# Antibody loops against photosystem II extrinsic protein U

The target is the chloroplastic photosystem II extrinsic protein U of the diatom Phaeodactylum tricornutum.

Target sequence: AIRDYENVGYLGGSEIVDVNNANVRVYLKMPGLYPTLAGKIASNGPYNAVGDLYNIPGLSGKEKELLKKYESRFTAQKPQADYVIDRFNNGLYR

The binder is an antibody Fv that starts as: VH: QITLKESGPTLVKPTQTLTLTCTFSGFSLRKDFVAVSWIRQPPGKALEWLASIFLIDFKDYNPSLKSRLTVTKDTSKNQVVLTMTNMDPVDTATYYCARLDNNSFDYWGQGTLVTVSS VL: DIQMTQSPSSLSTSVGDRVTITCRASQDIEDFLAWYQQKPGKAPKLLIYDADSLESGVASRFSGSGSGTDFTFTISSLQPEDVATYFCQQMFDYTATFGQGTKLEIK

Backbone model:
């Protein structure tokens, strides 16, 4: 639950973004990620480590460059059901 | 084949509200993680971005026009609708809808000329 | 708001000549810059994205370069079909702004 989640700032209030639990809108603060790469990140989780982002199928060369550019600003925390269900605004990706 | 097409009135009187519909095919806002945007071009002038709408119902508007603009979508019909209030002759322009993929507009509709005149 | 200043406003040159058009951004936009071609009565066509990446199906005589605030678009050898207006566009801040355009003509 929320008490087990290490740092709620990873969901949008900090420089570090949790690629397993954050809403896709969080990536608006990182030029180039929204909407396309952010959507790919959100729909291809969960990830065991940030390096697993490179295993997303269909990444373009630019998308790989963007992942490398922002790599130090990502974290991959344990998926929390309440946050995972809200990664997309209205669940259209279900 | 990706296509977009603008539809709506071509003549509007000052103070009236303009409603334009963009009907698109060959892609999905949900599946392809793209946005649809509205961009206008007054005769002989530069392009001016108006609004974008994304799958997650995120909407972004040109700050100088935000009070006059509303963009909505109907994903089941592959349509995006622009509403612009209080039209004025200076708003006469060709109105385009375009697909936003990452940071650029890779597919455009043919455009529709909207004339605002008494 | 990020302003794009494009130059020259018009250019007349000969078939086979090298054409150079520039855009300057009012702030650092990294490489989030696109170039478009627009022929009279037609919608813009994307040529270059991310400052230097050629869009699929676009002729190799078109190229782009630059990063930060200063960007260059080049046609290596002008062809008759390249008569058009060319625009740059930024979307670093998720708002799009366009240059005023460069009208390219052949002498």

The site combines helical residues, including V24, R25, L28, P35, T36, G39, K40, K62 and K69, with loop residues P31, G32, Y34 and F88 to N90.

Target residues carry no prefix, while H: and L: mark the binder's heavy and light chains. Numbering runs sequentially along each chain. Every structure and binding verdict here is computed, not measured. Each design is made from, and compared with, the best so far, called the template.

## The heavy-chain and light-chain loops

Q: What do H:I56W in CDR-H2 and H:N102H in CDR-H3 do? The starting Fv has no reliable placement on the target, so the old residues' contacts are unknown.

A: Computed binding goes down, and the template stays. Both mutations add rings, but this design's placement is uncertain too, so contacts cannot explain the loss.

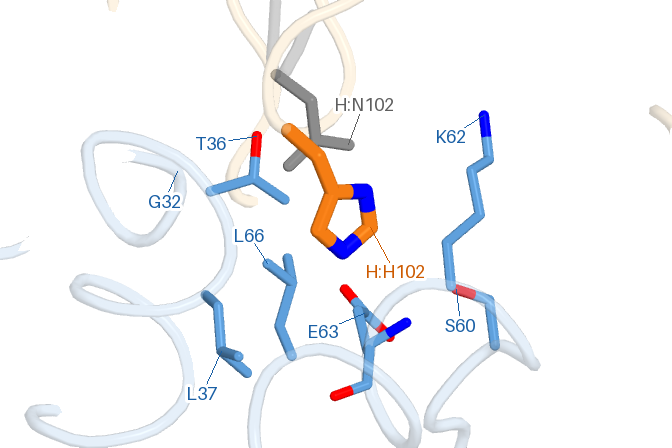
H:N102H with target T36, K62 and E63; in close-ups the old side chain is gray, the new one orange and the target's residues blue. Dashes in these pictures mark polar contacts in a single prediction; the discussion ignores those that don't recur across predictions.

Q: What about H:V34I, a small enlargement in CDR-H1, with L:F32V, which removes a ring from CDR-L1?

A: The design probably scores below the template and is set aside. It has no dependable pose to suggest why.

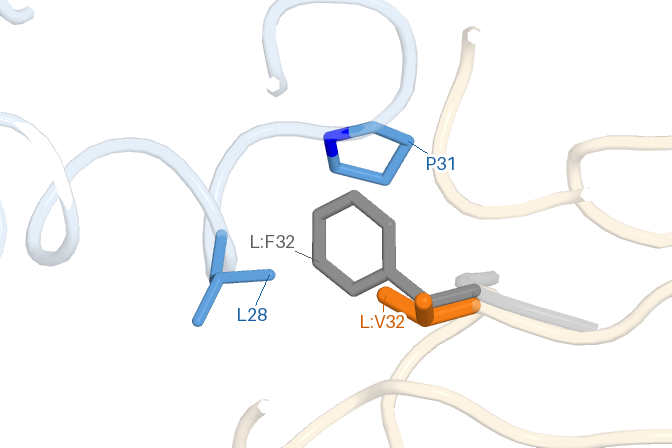
L:F32V with target L28 and P31, the old binder laid onto the new pose.

Q: Suppose polar groups give way to hydrocarbon, through H:N103L in CDR-H3 and L:D50A in CDR-L2?

A: This is a predicted loss. Giving up an amide and a negative charge may cost polar interactions, though the model settles on no particular partners.

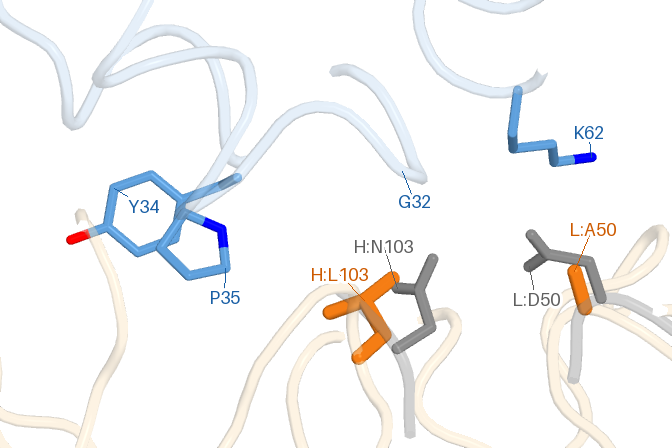
H:N103L and L:D50A with target G32, Y34, P35 and K62.

Q: How does the light chain take a larger ring, L:F32W, alongside a flexible side chain in CDR-L3, L:F92M?

A: The pair is predicted to bind worse and is dropped. Where this Fv sits remains unresolved.

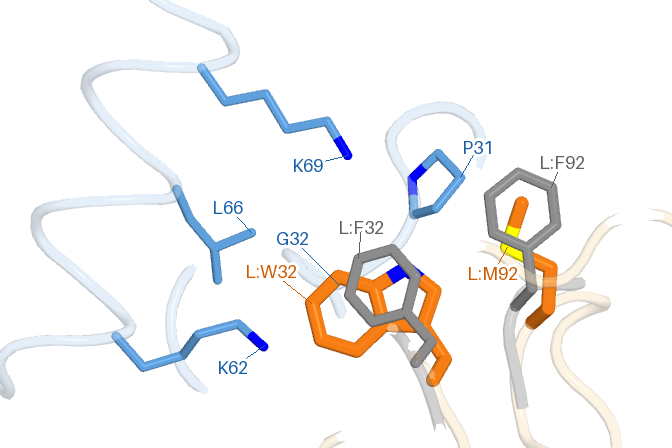
L:F32W and L:F92M with target P31, G32, K62 and K69.

Q: What if neighbouring CDR-H3 side chains grow longer and one becomes acidic, with H:N102Q and H:N103E?

A: The design scores below the template. With no trustworthy pose, the effects of length and charge cannot be told apart.

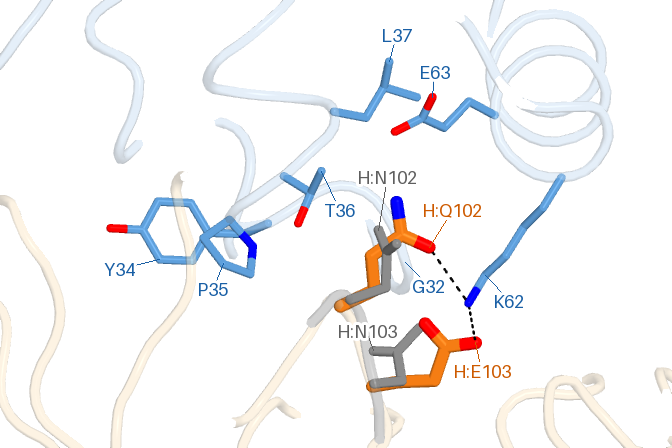
H:N102Q and H:N103E with target G32, T36, K62 and E63.

Q: What comes of removing a CDR-H1 charge with H:R30I while adding a hydroxyl with L:F92Y?

A: Computed binding is about level, and the placement is still uncertain. The template stays.

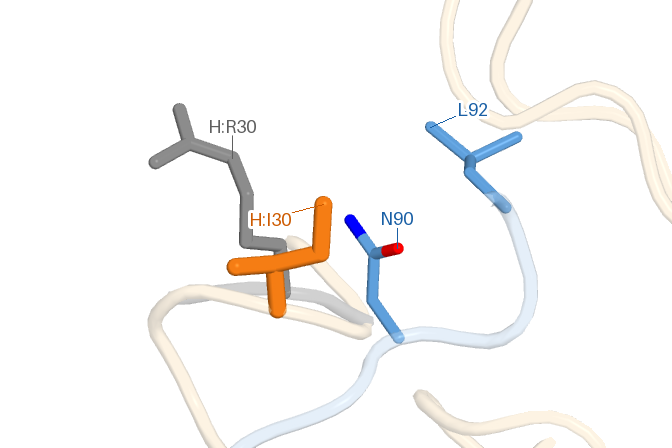
H:R30I with target N90 and L92.

Q: How do H:L55V and H:D57T in CDR-H2 fare together with L:D31E in CDR-L1 and L:Y94L in CDR-L3?

A: The prediction hardly moves, and none is kept. They may each matter little or may offset one another; there are no reliable contacts to consult.

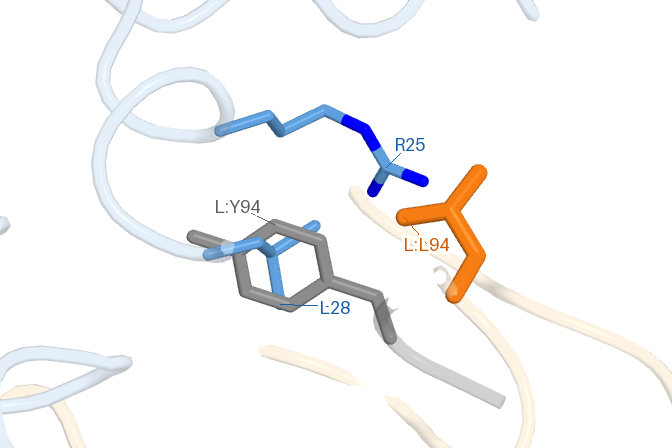
L:Y94L with target R25 and L28, the old binder laid onto the new pose.

Q: What if CDR-H2 gains a phenyl ring through H:I56F as CDR-L1 loses one through L:F32V?

A: A predicted loss follows, again without a settled pose. Both designs containing L:F32V lean downward, but neither tests it alone.

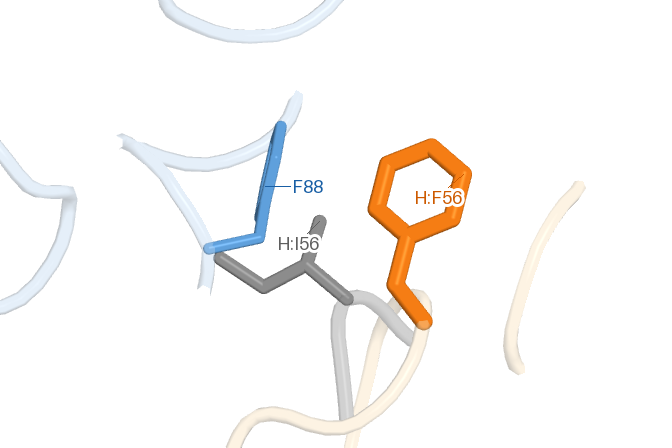
H:I56F with target F88, the old binder laid onto the new pose.

## CDR-H1 and CDR-H3

Q: What happens when H:F33D trades a CDR-H1 ring for an acid and H:N102S shortens a CDR-H3 side chain? Neither old residue has a known partner.

A: Computed binding falls, and the starting Fv remains the template. The structure is too uncertain to supply a cause.

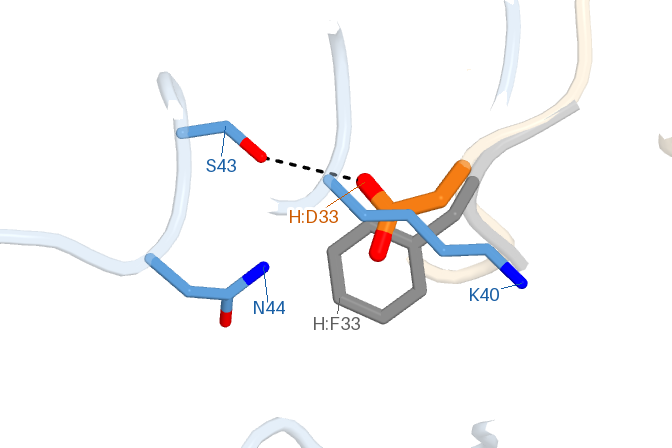
H:F33D with target K40, S43 and N44, the old binder laid onto the new pose.

Q: What happens when H:F33I trades that ring for a branched hydrocarbon and H:N103H replaces an amide with imidazole? The old contacts are likewise unknown.

A: The design scores far above the template and replaces it. The Fv now has a well-defined pose. H:I33 rests against T36, G39 and K40, while H:H103 lies against G32 and hydrogen-bonds to its backbone.

Glycine leaves the backbone accessible, so an aliphatic side chain may fit closely over the helix at G39, and imidazole can offer both a flat face and a hydrogen bond at G32. That would be consistent with the predicted losses involving H:F33D, H:N103L and H:N103E. Still, the mutations arrive together, and neither earns the credit alone.

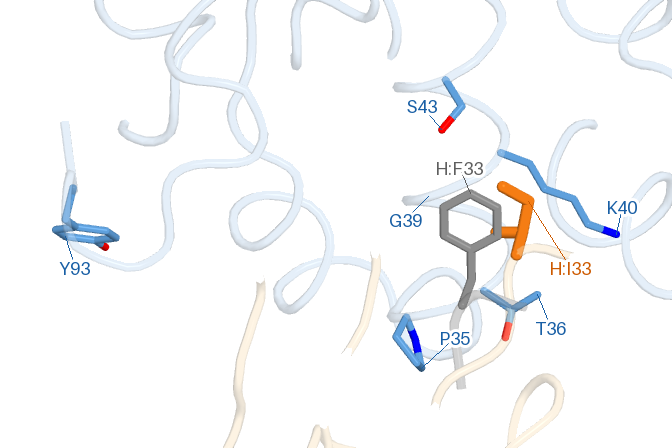
H:F33I with target T36, G39 and K40.

## CDR-L3, CDR-H2 and their neighbours

Q: What do H:L55W, L:E30D, L:F92D and L:Y94E do together? In the template, H:L55 touches F88, L:E30 forms a salt bridge with K69, L:F92 meets P31, and L:Y94 lies against L28 and Y34.

A: The modelled interface deteriorates, so the template stays. H:W55 contacts T36 and G39 instead of F88. L:D30 only grazes P31 and K69, and L:D92 scarcely reaches P31. L:E94 keeps the L28 and Y34 contacts and adds a salt bridge with R25.

Elsewhere, H:I56 picks up F88, L:D50 pairs with K62, and H:N102 exchanges its backbone hydrogen bond to T36 for another to the same residue. However, H:I33 loses G39 and H:F58 loses N90. Plausibly the tryptophan crowds H:I33 and the aspartates are too short, outweighing the new salt bridges.

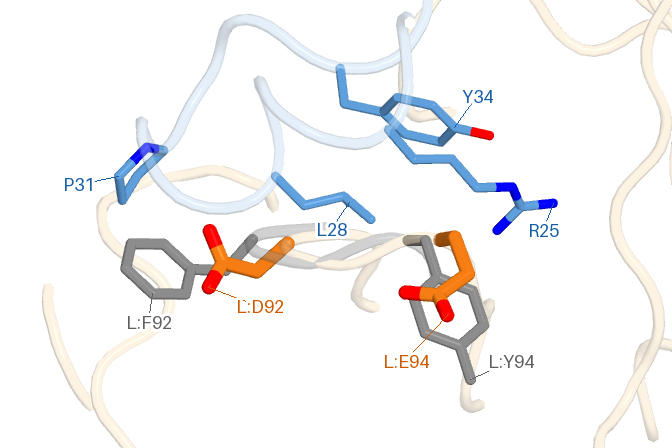
L:Y94E and L:F92D with target R25, L28, P31 and Y34.

Q: And H:A35M, H:I56Y, L:F92R and L:Y94D? H:A35 and H:I56 make no lasting target contact, while L:F92 meets P31 and L:Y94 meets L28 and Y34.

A: A slight predicted gain makes this the template. H:M35 reaches P35, and H:Y56 lies against F88 with a backbone hydrogen bond to N90. L:R92 retains P31, and L:D94 adds a salt bridge with R25 while keeping L28 and Y34. H:K59 loses a backbone hydrogen bond to R25.

The added packing and charge pairing may help, but no mutation is isolated. Aromatics at H:56 and an acid at L:94 also occur in designs that score lower, so context probably matters.

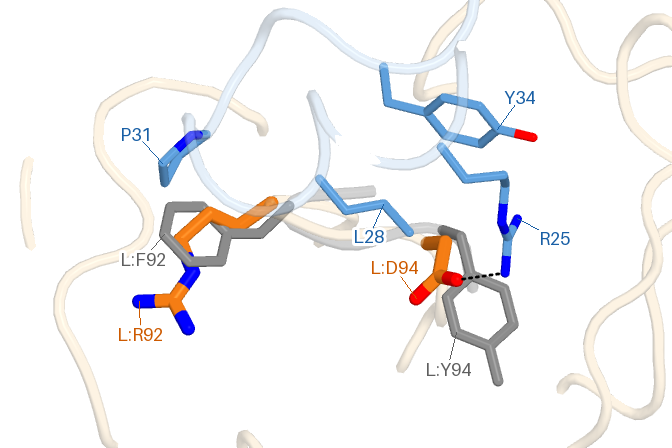
L:Y94D and L:F92R with target R25, L28, P31 and Y34.

## CDR-H2, CDR-L1 and CDR-H1

Q: What if H:F58I and L:F32L turn aromatic side chains into aliphatic ones? H:F58 touches V24, R25, F88, N89 and N90, and L:F32 touches P31, G32 and K62.

A: Computed binding goes up, and both mutations join the template. H:I58 keeps V24, F88 and N89, L:L32 keeps P31 and G32, and L:E30 now also rests on P31.

The new side chains touch less of the target, so the benefit may lie in an easier fit. Smaller is not automatically better: the earlier L:F32V designs show no predicted gain, although they have a different template and other mutations.

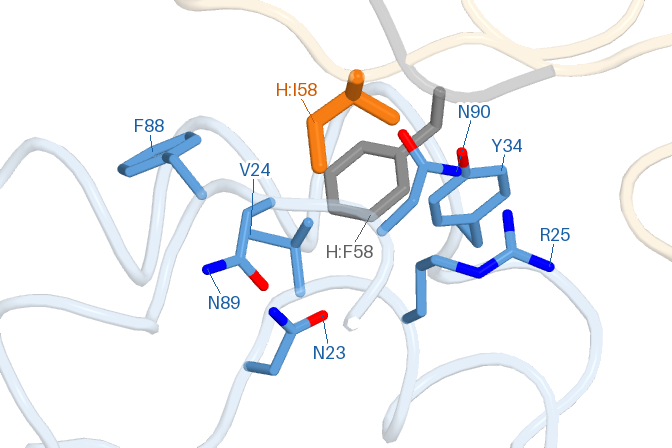
H:F58I with target V24, R25, F88, N89 and N90.

Q: How does CDR-H1 respond to H:I33L and H:M35V? H:I33 sits against T36, G39 and K40, and in this template H:M35 touches both Y34 and P35.

A: The design scores about level with the template, which is retained. H:L33 keeps G39 and K40, H:V35 keeps P35, and H:N102 gains a hydrogen bond to E63. These positions seem to tolerate other nonpolar shapes, or the new bond may offset the lost packing.

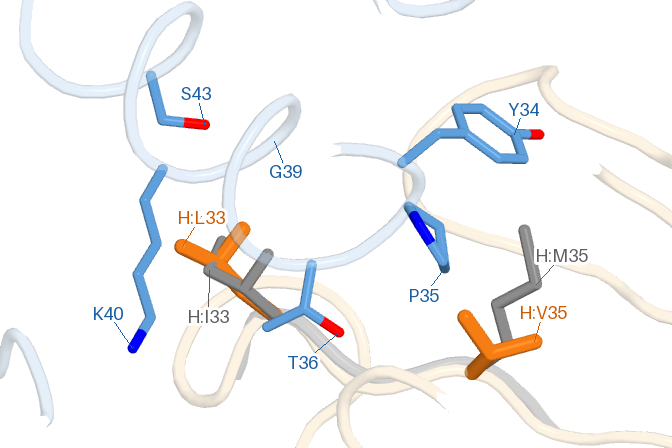
H:I33L and H:M35V with target Y34, P35, T36, G39 and K40.

## The whole interface

The best design carries H:F33I, H:A35M, H:I56Y, H:F58I, H:N103H, L:F32L, L:F92R and L:Y94D. It is predicted to bind far better than the start, with a confidently modelled interface.

Its sequence: VH: QITLKESGPTLVKPTQTLTLTCTFSGFSLRKDIVMVSWIRQPPGKALEWLASIFLYDIKDYNPSLKSRLTVTKDTSKNQVVLTMTNMDPVDTATYYCARLDNHSFDYWGQGTLVTVSS VL: DIQMTQSPSSLSTSVGDRVTITCRASQDIEDLLAWYQQKPGKAPKLLIYDADSLESGVASRFSGSGSGTDFTFTISSLQPEDVATYFCQQMRDDTATFGQGTKLEIK

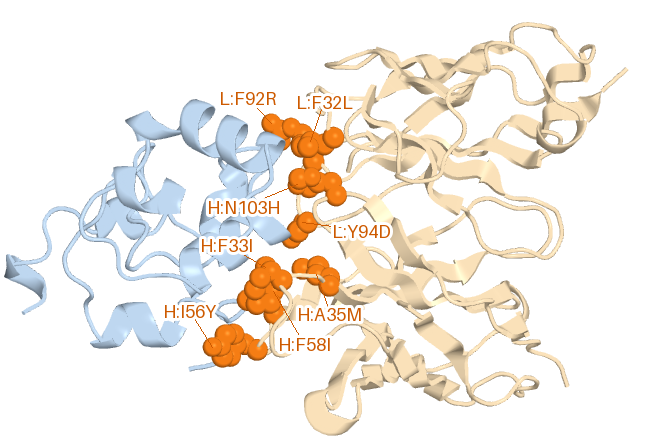
The final complex, with the target pale blue, the binder pale orange and side chains that differ from the start as orange spheres.

The predictions favor close packing along the target from P31 to K40. The largest predicted gain pairs an aliphatic residue at H:33, over G39, with histidine at H:103, which in the best design hydrogen-bonds to the backbone of G32 and Y34. Nonpolar H:M35, H:F54 and L:M91 surround P35, L:L32 and L:R92 cover P31, and H:N102 holds T36. At F88, the predictions favor the hydrophobic surfaces of H:L55, H:Y56 and H:I58.

Around this packing, they favor acids facing the target's basic residues: H:D60 and L:D94 at R25, L:D31 and L:D50 at K62, and L:E30 at K69.

Because mutations always come in groups, the cautions are tentative. The predictions lean against phenylalanine or aspartate at H:33, tryptophan at H:55, large rings or valine at L:32, aspartate at L:30 or L:92, and replacing the asparagine at H:102.